The target is a bacterial phosphomevalonate dehydratase large subunit-like domain-containing protein.

Target sequence: MIRRSDMVILGSPHFSLAEFERLAPLVAGRRAHPRVKFLITSSRLMKEAAHEAGVLAPIVDFGARITLDTCILASPMLPAEIKTLMTNSAKYAYYAPSLLGSRVTFGSLADCVRSAIEGRVVRDDSIWQPTV

Starting nanobody, numbered sequentially along the chain: QVQLQESGGGLVQAGGSLRLSCAASERLDLLINMGWFRQAPGREREFLAQINLFFDGTYYAESVKDRTTISRDNAKNTVYLEMNNLNADDTGIYFCAASDSLGFLPELGYAYWGQGTQVTVSS

Here is the predicted structure of the unmutated complex.
Amino acid sequence: MIRRSDMVILGSPHFSLAEFERLAPLVAGRRAHPRVKFLITSSRLMKEAAHEAGVLAPIVDFGARITLDTCILASPMLPAEIKTLMTNSAKYAYYAPSLLGSRVTFGSLADCVRSAIEGRVVRDDSIWQPTV
Amino acid sequence: QVQLQESGGGLVQAGGSLRLSCAASERLDLLINMGWFRQAPGREREFLAQINLFFDGTYYAESVKDRTTISRDNAKNTVYLEMNNLNADDTGIYFCAASDSLGFLPELGYAYWGQGTQVTVSS
């Protein structure tokens, strides 16, 4: 079964410089599916640090956008056509269904990137099955 | 640091049209919202129009919505304001502004401002 993902959202509460540095090589030279909205929430300080480190360009080229100091869970600005979300944030995965009315899939950063590229939910389930 | 430069102002006849440009020093994909404001002499700055660069939504002040269009050209890092059927009340300094945040009302939360361009409507 193919499950669509209309949006990927990262950074709850704020995407750090280290997180930008992990994301950049995963997206470099790649493009998000045209229908996927890829949003990163962060602080001005962290965004400026990522810009100075040279890691924002591949992220923005991928199709991601960075918004500052915004709680998307409280925002009325999400278009009605955004029905499904994917995130690596447990906070968004827990609260978004009730607050936004969205269907949410929780996954790793790599899963979020791959899903954004393909325009559908793709998960590496090996990450979610820890060994004892 | 985003710098904004407005152009296209000047003298316009009543009933005429204007088309202003706002060139950004950075890619528009580093921004979330861009908007236009104006200030007439002795008056407070007035919001005119906003474009959300992520969702492509537009928002207009009620007083001008029927004759105003905001648009963009990503290749030129430029946002435009077109306004038709000008009258003397449209005289003022027109400012471009930009925001890198969602979740603000159109009249709040703009972090970057241009220097402004004068528009004068003659009768």

Nothing here was measured in the lab: all structures and effects on binding are computational predictions.

The first step was F55P+S101L. The nanobody's F55, in CDR2, rested against target K37, L78 and P79, while S101, in CDR3, hydrogen-bonded to target T70 and the L68 backbone. Predicted affinity was much lower, so the starting design remained the parent sequence, the best so far and the base for new mutations. The variant had no reliable binding pose. Losing either the aromatic ring or the serine hydroxyl could have been responsible.

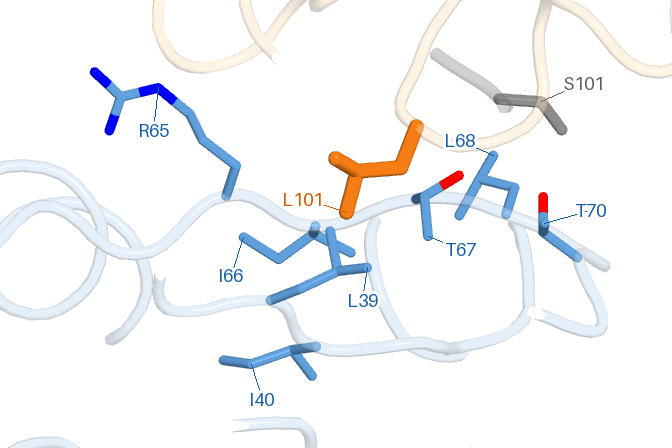
S101L overlaid on the earlier pose near target T67, L68 and T70, with the old side chain gray, the new one orange and target residues blue. The close-ups each come from a single predicted structure, whose polar contacts are dashed; the discussion ignores those that don't recur across predictions.

Step two, D29F+L30W, moved to CDR1. D29 formed a salt bridge with target R65 and touched V60; L30 lay against target L56 and hydrogen-bonded through its backbone to K47. The pair gave far lower predicted affinity and could not be placed with confidence. Phenylalanine cannot keep the salt bridge, and two large rings may also have crowded the loop.

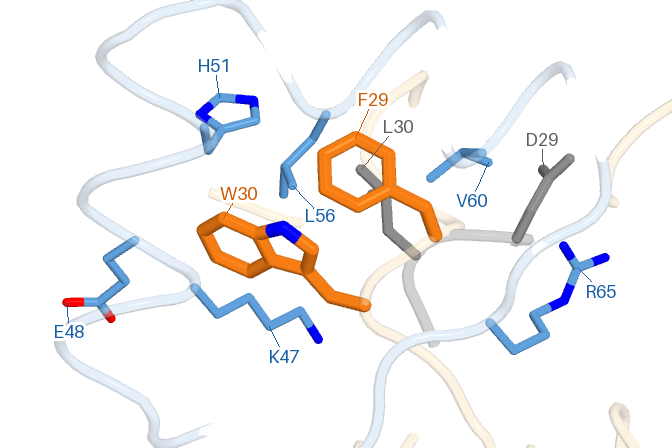
D29F+L30W among target K47, H51, L56, V60 and R65.

Next, S101G alone removed the side chain that bonded to target L68 and T70. Predicted affinity fell, and the binding geometry became uncertain. With both glycine and leucine appearing in poorer variants, a small polar residue seems to suit this spot.

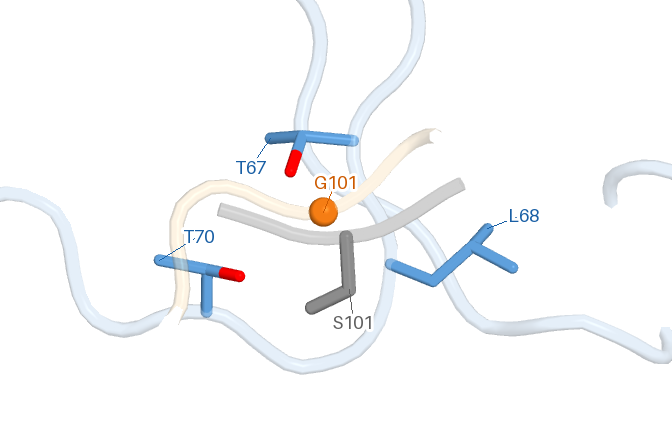
S101G beside target T67, L68 and T70.

R27V+D29L replaced two charged CDR1 residues, R27 paired with target D61 and D29 with target R65. The result was much lower predicted affinity, with no dependable pose. Hydrophobic side chains cannot complement those target charges, which probably mattered, though the two losses could not be weighed separately.

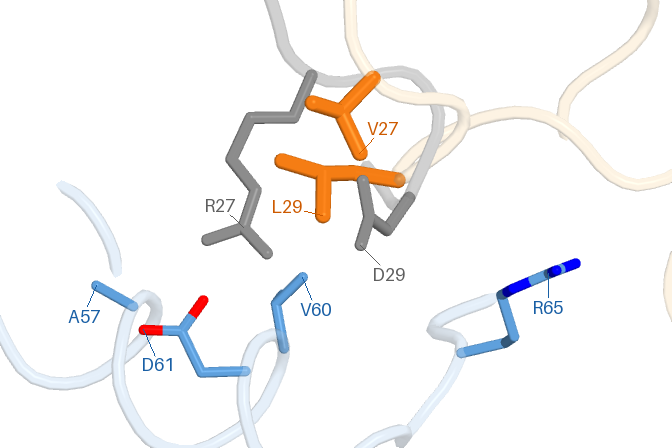
R27V+D29L facing target V60, D61 and R65.

In step five, R27I+L102S changed the partner of target D61 again, along with a CDR3 leucine that met target T67 and T70 through packing and backbone hydrogen bonds. Predicted affinity dropped sharply. No convincing complex emerged, and the cost may have come from the missing charge, serine's smaller packing surface or both.

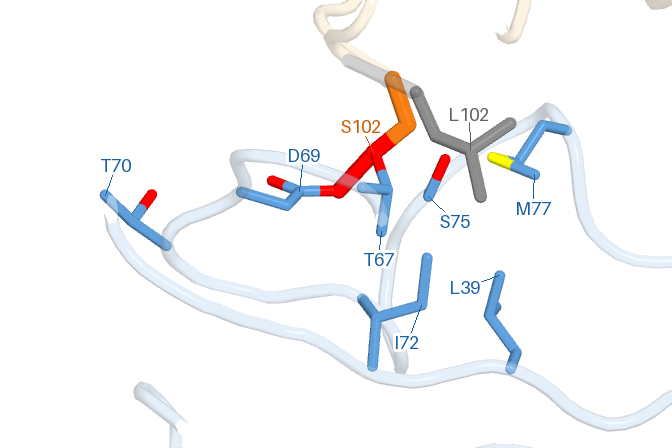
L102S near target T67, T70, I72 and M77.

F55G+Y112T exchanged two aromatics: F55, next to target K37, L78 and P79, and CDR3's Y112, which hydrogen-bonded to target R44. Here too predicted affinity was far lower and the pose unresolved, leaving the parent sequence unchanged. Glycine offers no side chain to pack, and threonine is probably too short to reach the arginine.

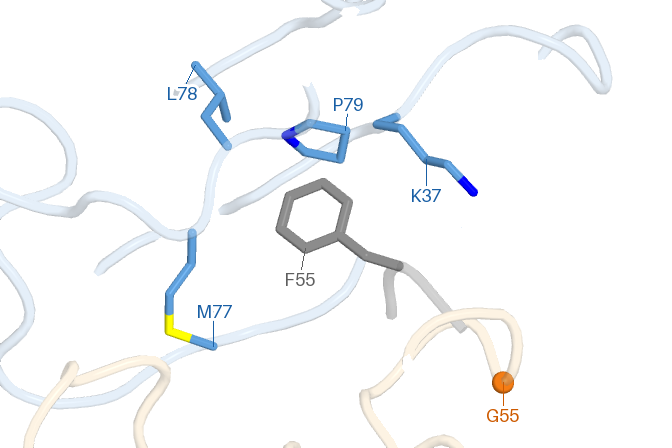
F55G overlaid on the earlier pose, with target K37, M77, L78 and P79.

Step seven was F54Y+G103K. In CDR2, F54 sat against target K37, F38, L39 and R65, its backbone bonded to K37; in CDR3, G103 only grazed target M77. Predicted affinity was higher, and both mutations entered the parent sequence. Y54 kept most of the packing and traded the K37 hydrogen bond for bonds to the target backbone at F38 and G63, while K103 brushed target D69 and T70. The new hydroxyl is a tempting explanation, but either mutation could have supplied the gain.

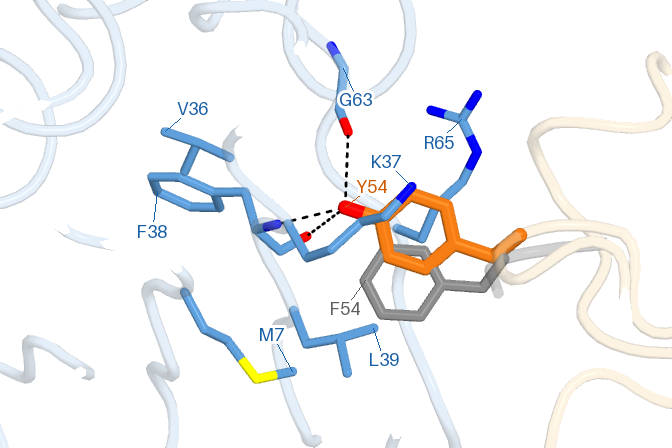
F54Y surrounded by target K37, F38, L39, G63 and R65.

L102M followed, at a leucine that now touched target T67 and I72 and kept its backbone bond to T67. Predicted affinity was about the same, so leucine stayed. Methionine also reached target L39 and M77 and added a backbone bond to S75, while nanobody N33 replaced N52 against M77. Its flexibility may have offset the extra contacts.

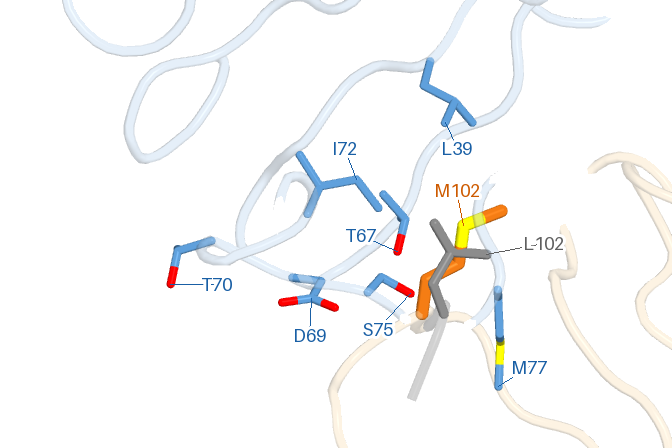
L102M with target L39, T67, I72, S75 and M77.

D100E lengthened a CDR3 side chain that formed salt bridges with target R44 and K47. The residue also leaned on target L68 and shared a backbone-to-backbone hydrogen bond with it. This raised predicted affinity and was carried forward. E100 retained those interactions and gained a backbone bond to target T67, although nanobody L102 lost its own and N52 left target M77. The extra methylene may let the carboxylate reach both positive charges while the backbone settles more comfortably.

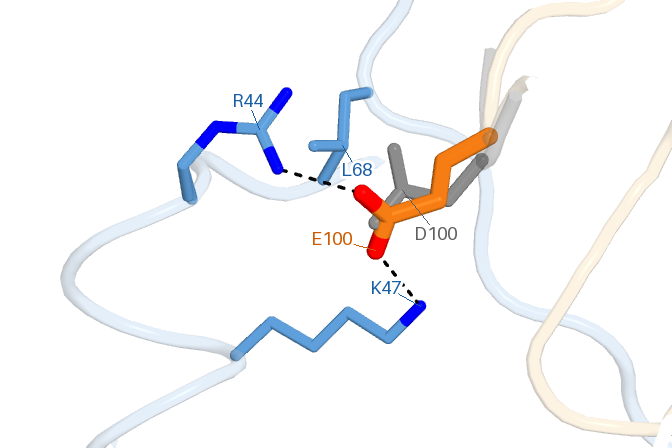
D100E next to target R44, K47 and L68.

Step ten combined L102Y+Y112W. By then L102 contacted target T67 and M77, with a backbone bond to D69, and Y112 still bonded to target R44. Predicted affinity came out much lower. Y102 held those contacts and added target I72 and a backbone bond to T67, but W112 hardly reached R44. The lost hydrogen bond is a plausible cause, though extra bulk at 102 could also have hurt.

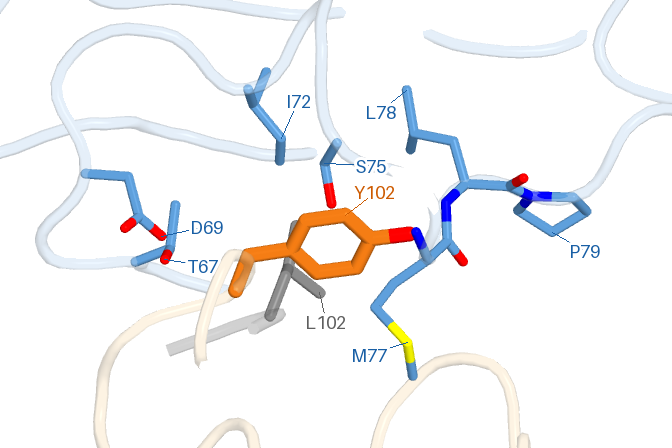
L102Y amid target T67, D69, I72 and M77.

I32T+L102M altered a CDR1 isoleucine that lightly touched target R65, I66 and T67, plus the leucine against target T67 and M77. The variant had lower predicted affinity. T32 made the same faint contacts, while M102 lost M77 and switched its backbone bond from target D69 to T67. Elsewhere, nanobody D29 and L31 gained backbone bonds to target R65 as D29 stopped packing against it. Since methionine was tolerated in an earlier parent sequence, the more polar T32 is the likelier culprit.

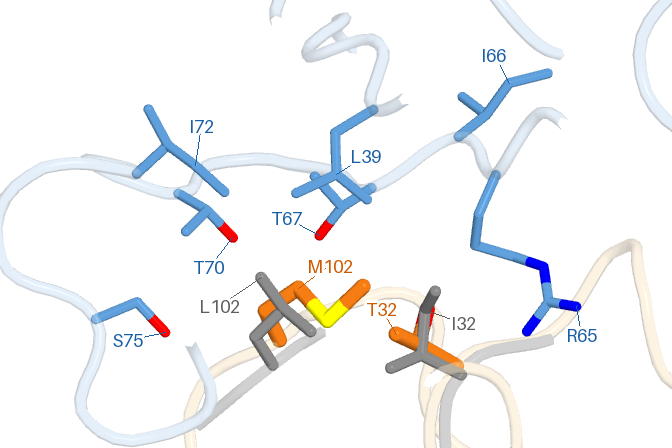
I32T+L102M alongside target R65, I66, T67 and I72.

Then came L31F+E100D, changing a CDR1 residue with no consistent target contact and shortening the acid paired with target R44 and K47. Predicted affinity declined. F31 found no steady partner, and D100 kept the salt bridges but lost the backbone bond to target T67. That fits the earlier preference for glutamate, although F31 may have contributed.

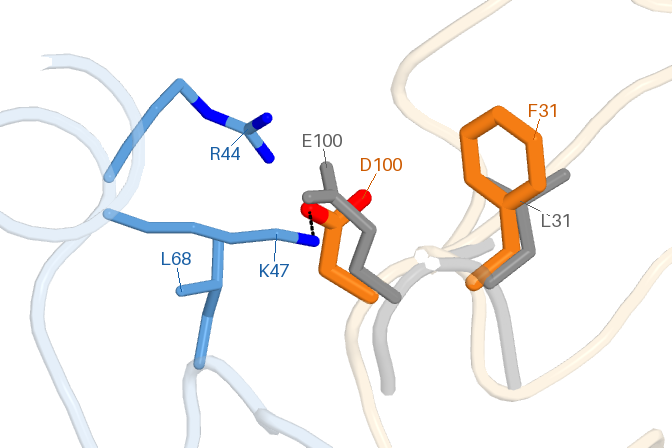
L31F+E100D, shown with target R44, K47 and L68.

L30D put an acid in CDR1 where leucine's steady contact was now its backbone bond to target K47. Predicted affinity was far lower. That bond survived, while neighboring D29 lost its packing on target V60 and gained a backbone bond to R65. These modest shifts hardly explain so large a drop, but a charge near the target's hydrophobic L56 and V60 is probably costly.

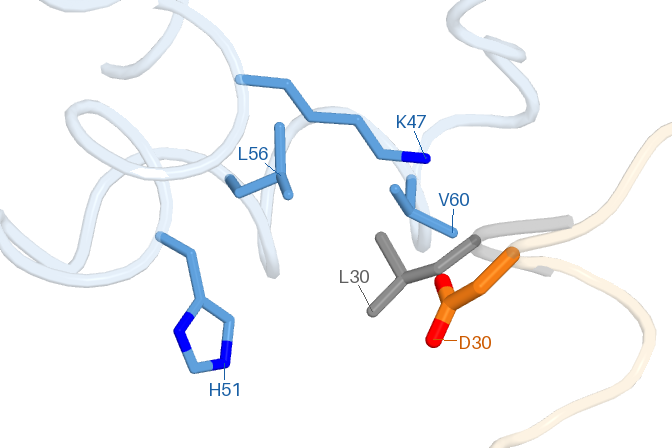
L30D near target K47, H51, L56 and V60.

L30Y+G57R changed the same leucine, bonded to target K47, together with a CDR2 glycine that had no regular partner. Predicted affinity rose, making this the new parent sequence. Y30 preserved the backbone bond and settled against target H51, L56 and V60, whereas R57 only skimmed target P79. Better coverage of that largely nonpolar patch is the likely reason, though neither mutation was tested alone. The earlier tryptophan at 30 was bulkier and came with the loss of D29, so it need not contradict this.

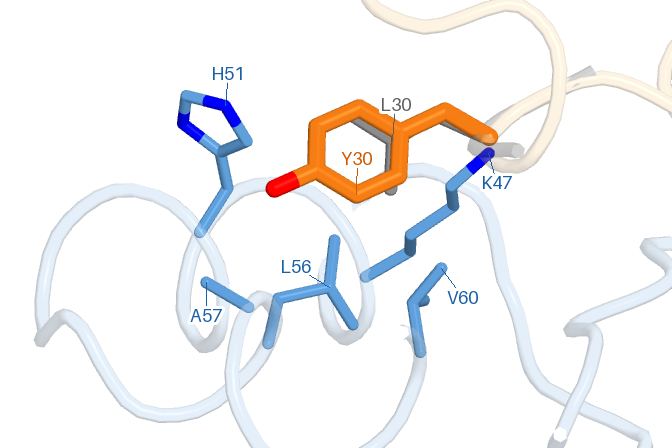
L30Y with target K47, H51, L56 and V60.

Y54F removed the hydroxyl from a ring that lay against target K37, L39 and R65 and bonded to the F38 backbone. Predicted affinity was essentially unchanged, and tyrosine was kept. F54 added packing with target M7 and F38 and regained its backbone bond to K37, while nanobody D29 recovered its salt bridge with target R65. The ring thus seems more important than the hydroxyl, raising the possibility that G103K helped in step seven.

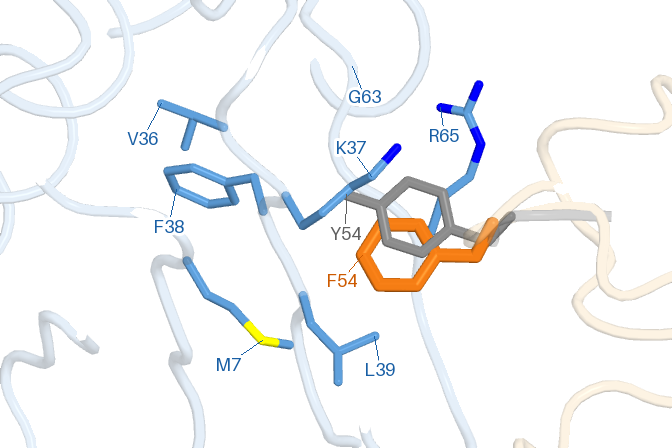
Y54F among target M7, K37, F38, L39 and R65.

E26N neutralized a CDR1 residue in glancing contact with target H51. Predicted affinity held steady, and the mutation was not adopted. N26 touched H51 just as lightly, suggesting that this peripheral charge mattered little.

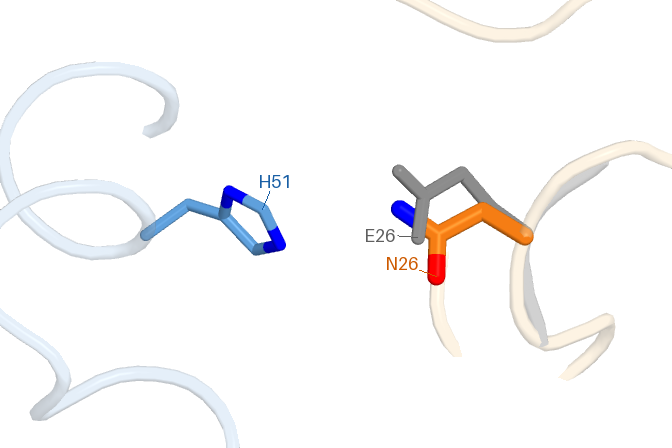
E26N beside target H51.

The best design overall carried L30Y+F54Y+G57R+D100E+G103K. It had a confidently modelled interface and much higher predicted affinity than the starting nanobody.

Final sequence: QVQLQESGGGLVQAGGSLRLSCAASERLDYLINMGWFRQAPGREREFLAQINLYFDRTYYAESVKDRTTISRDNAKNTVYLEMNNLNADDTGIYFCAASESLKFLPELGYAYWGQGTQVTVSS

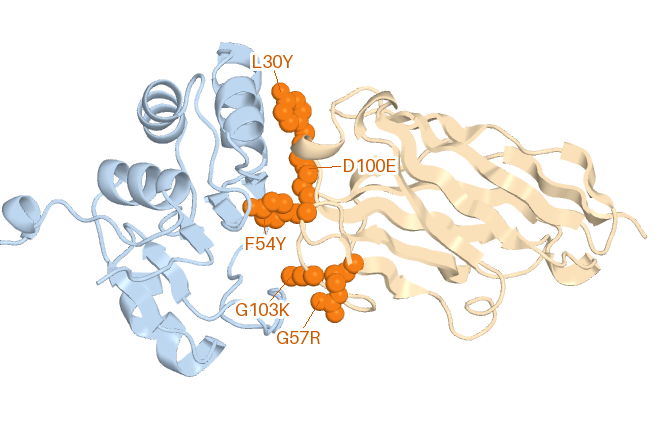
The whole final complex, with the target pale blue, the nanobody pale orange and side chains that differ from the start as orange spheres.

Against this target, the predictions favor well-placed charges and hydrogen bonds: glutamate at nanobody position 100 for target R44 and K47, arginine at 27 for target D61, and aspartate at 29 near target R65. They also favor a small polar serine at 101, which ended up bonded to target D69, and tyrosine at 112 to reach target R44. The evidence is clearest for 100 and 101, which were each changed alone.

For packing, they favor tyrosine at 30 against target H51, L56 and V60, either tyrosine or phenylalanine at 54 against target K37, L39 and R65, and phenylalanine at 55 against target M7, K37, L78, P79 and I82. Position 102 suits a medium-sized hydrophobic residue such as leucine beside target T67, I72 and M77. Nanobody R57 and K103 arrived in favorable pairs, but their individual value is unknown.

The predictions argue most directly against an acid at 30 and glycine at 101. Paired mutations also warn against hydrophobic replacements at 27 and 29, removing the ring at 55, serine or tyrosine at 102, and giving up the tyrosine at 112.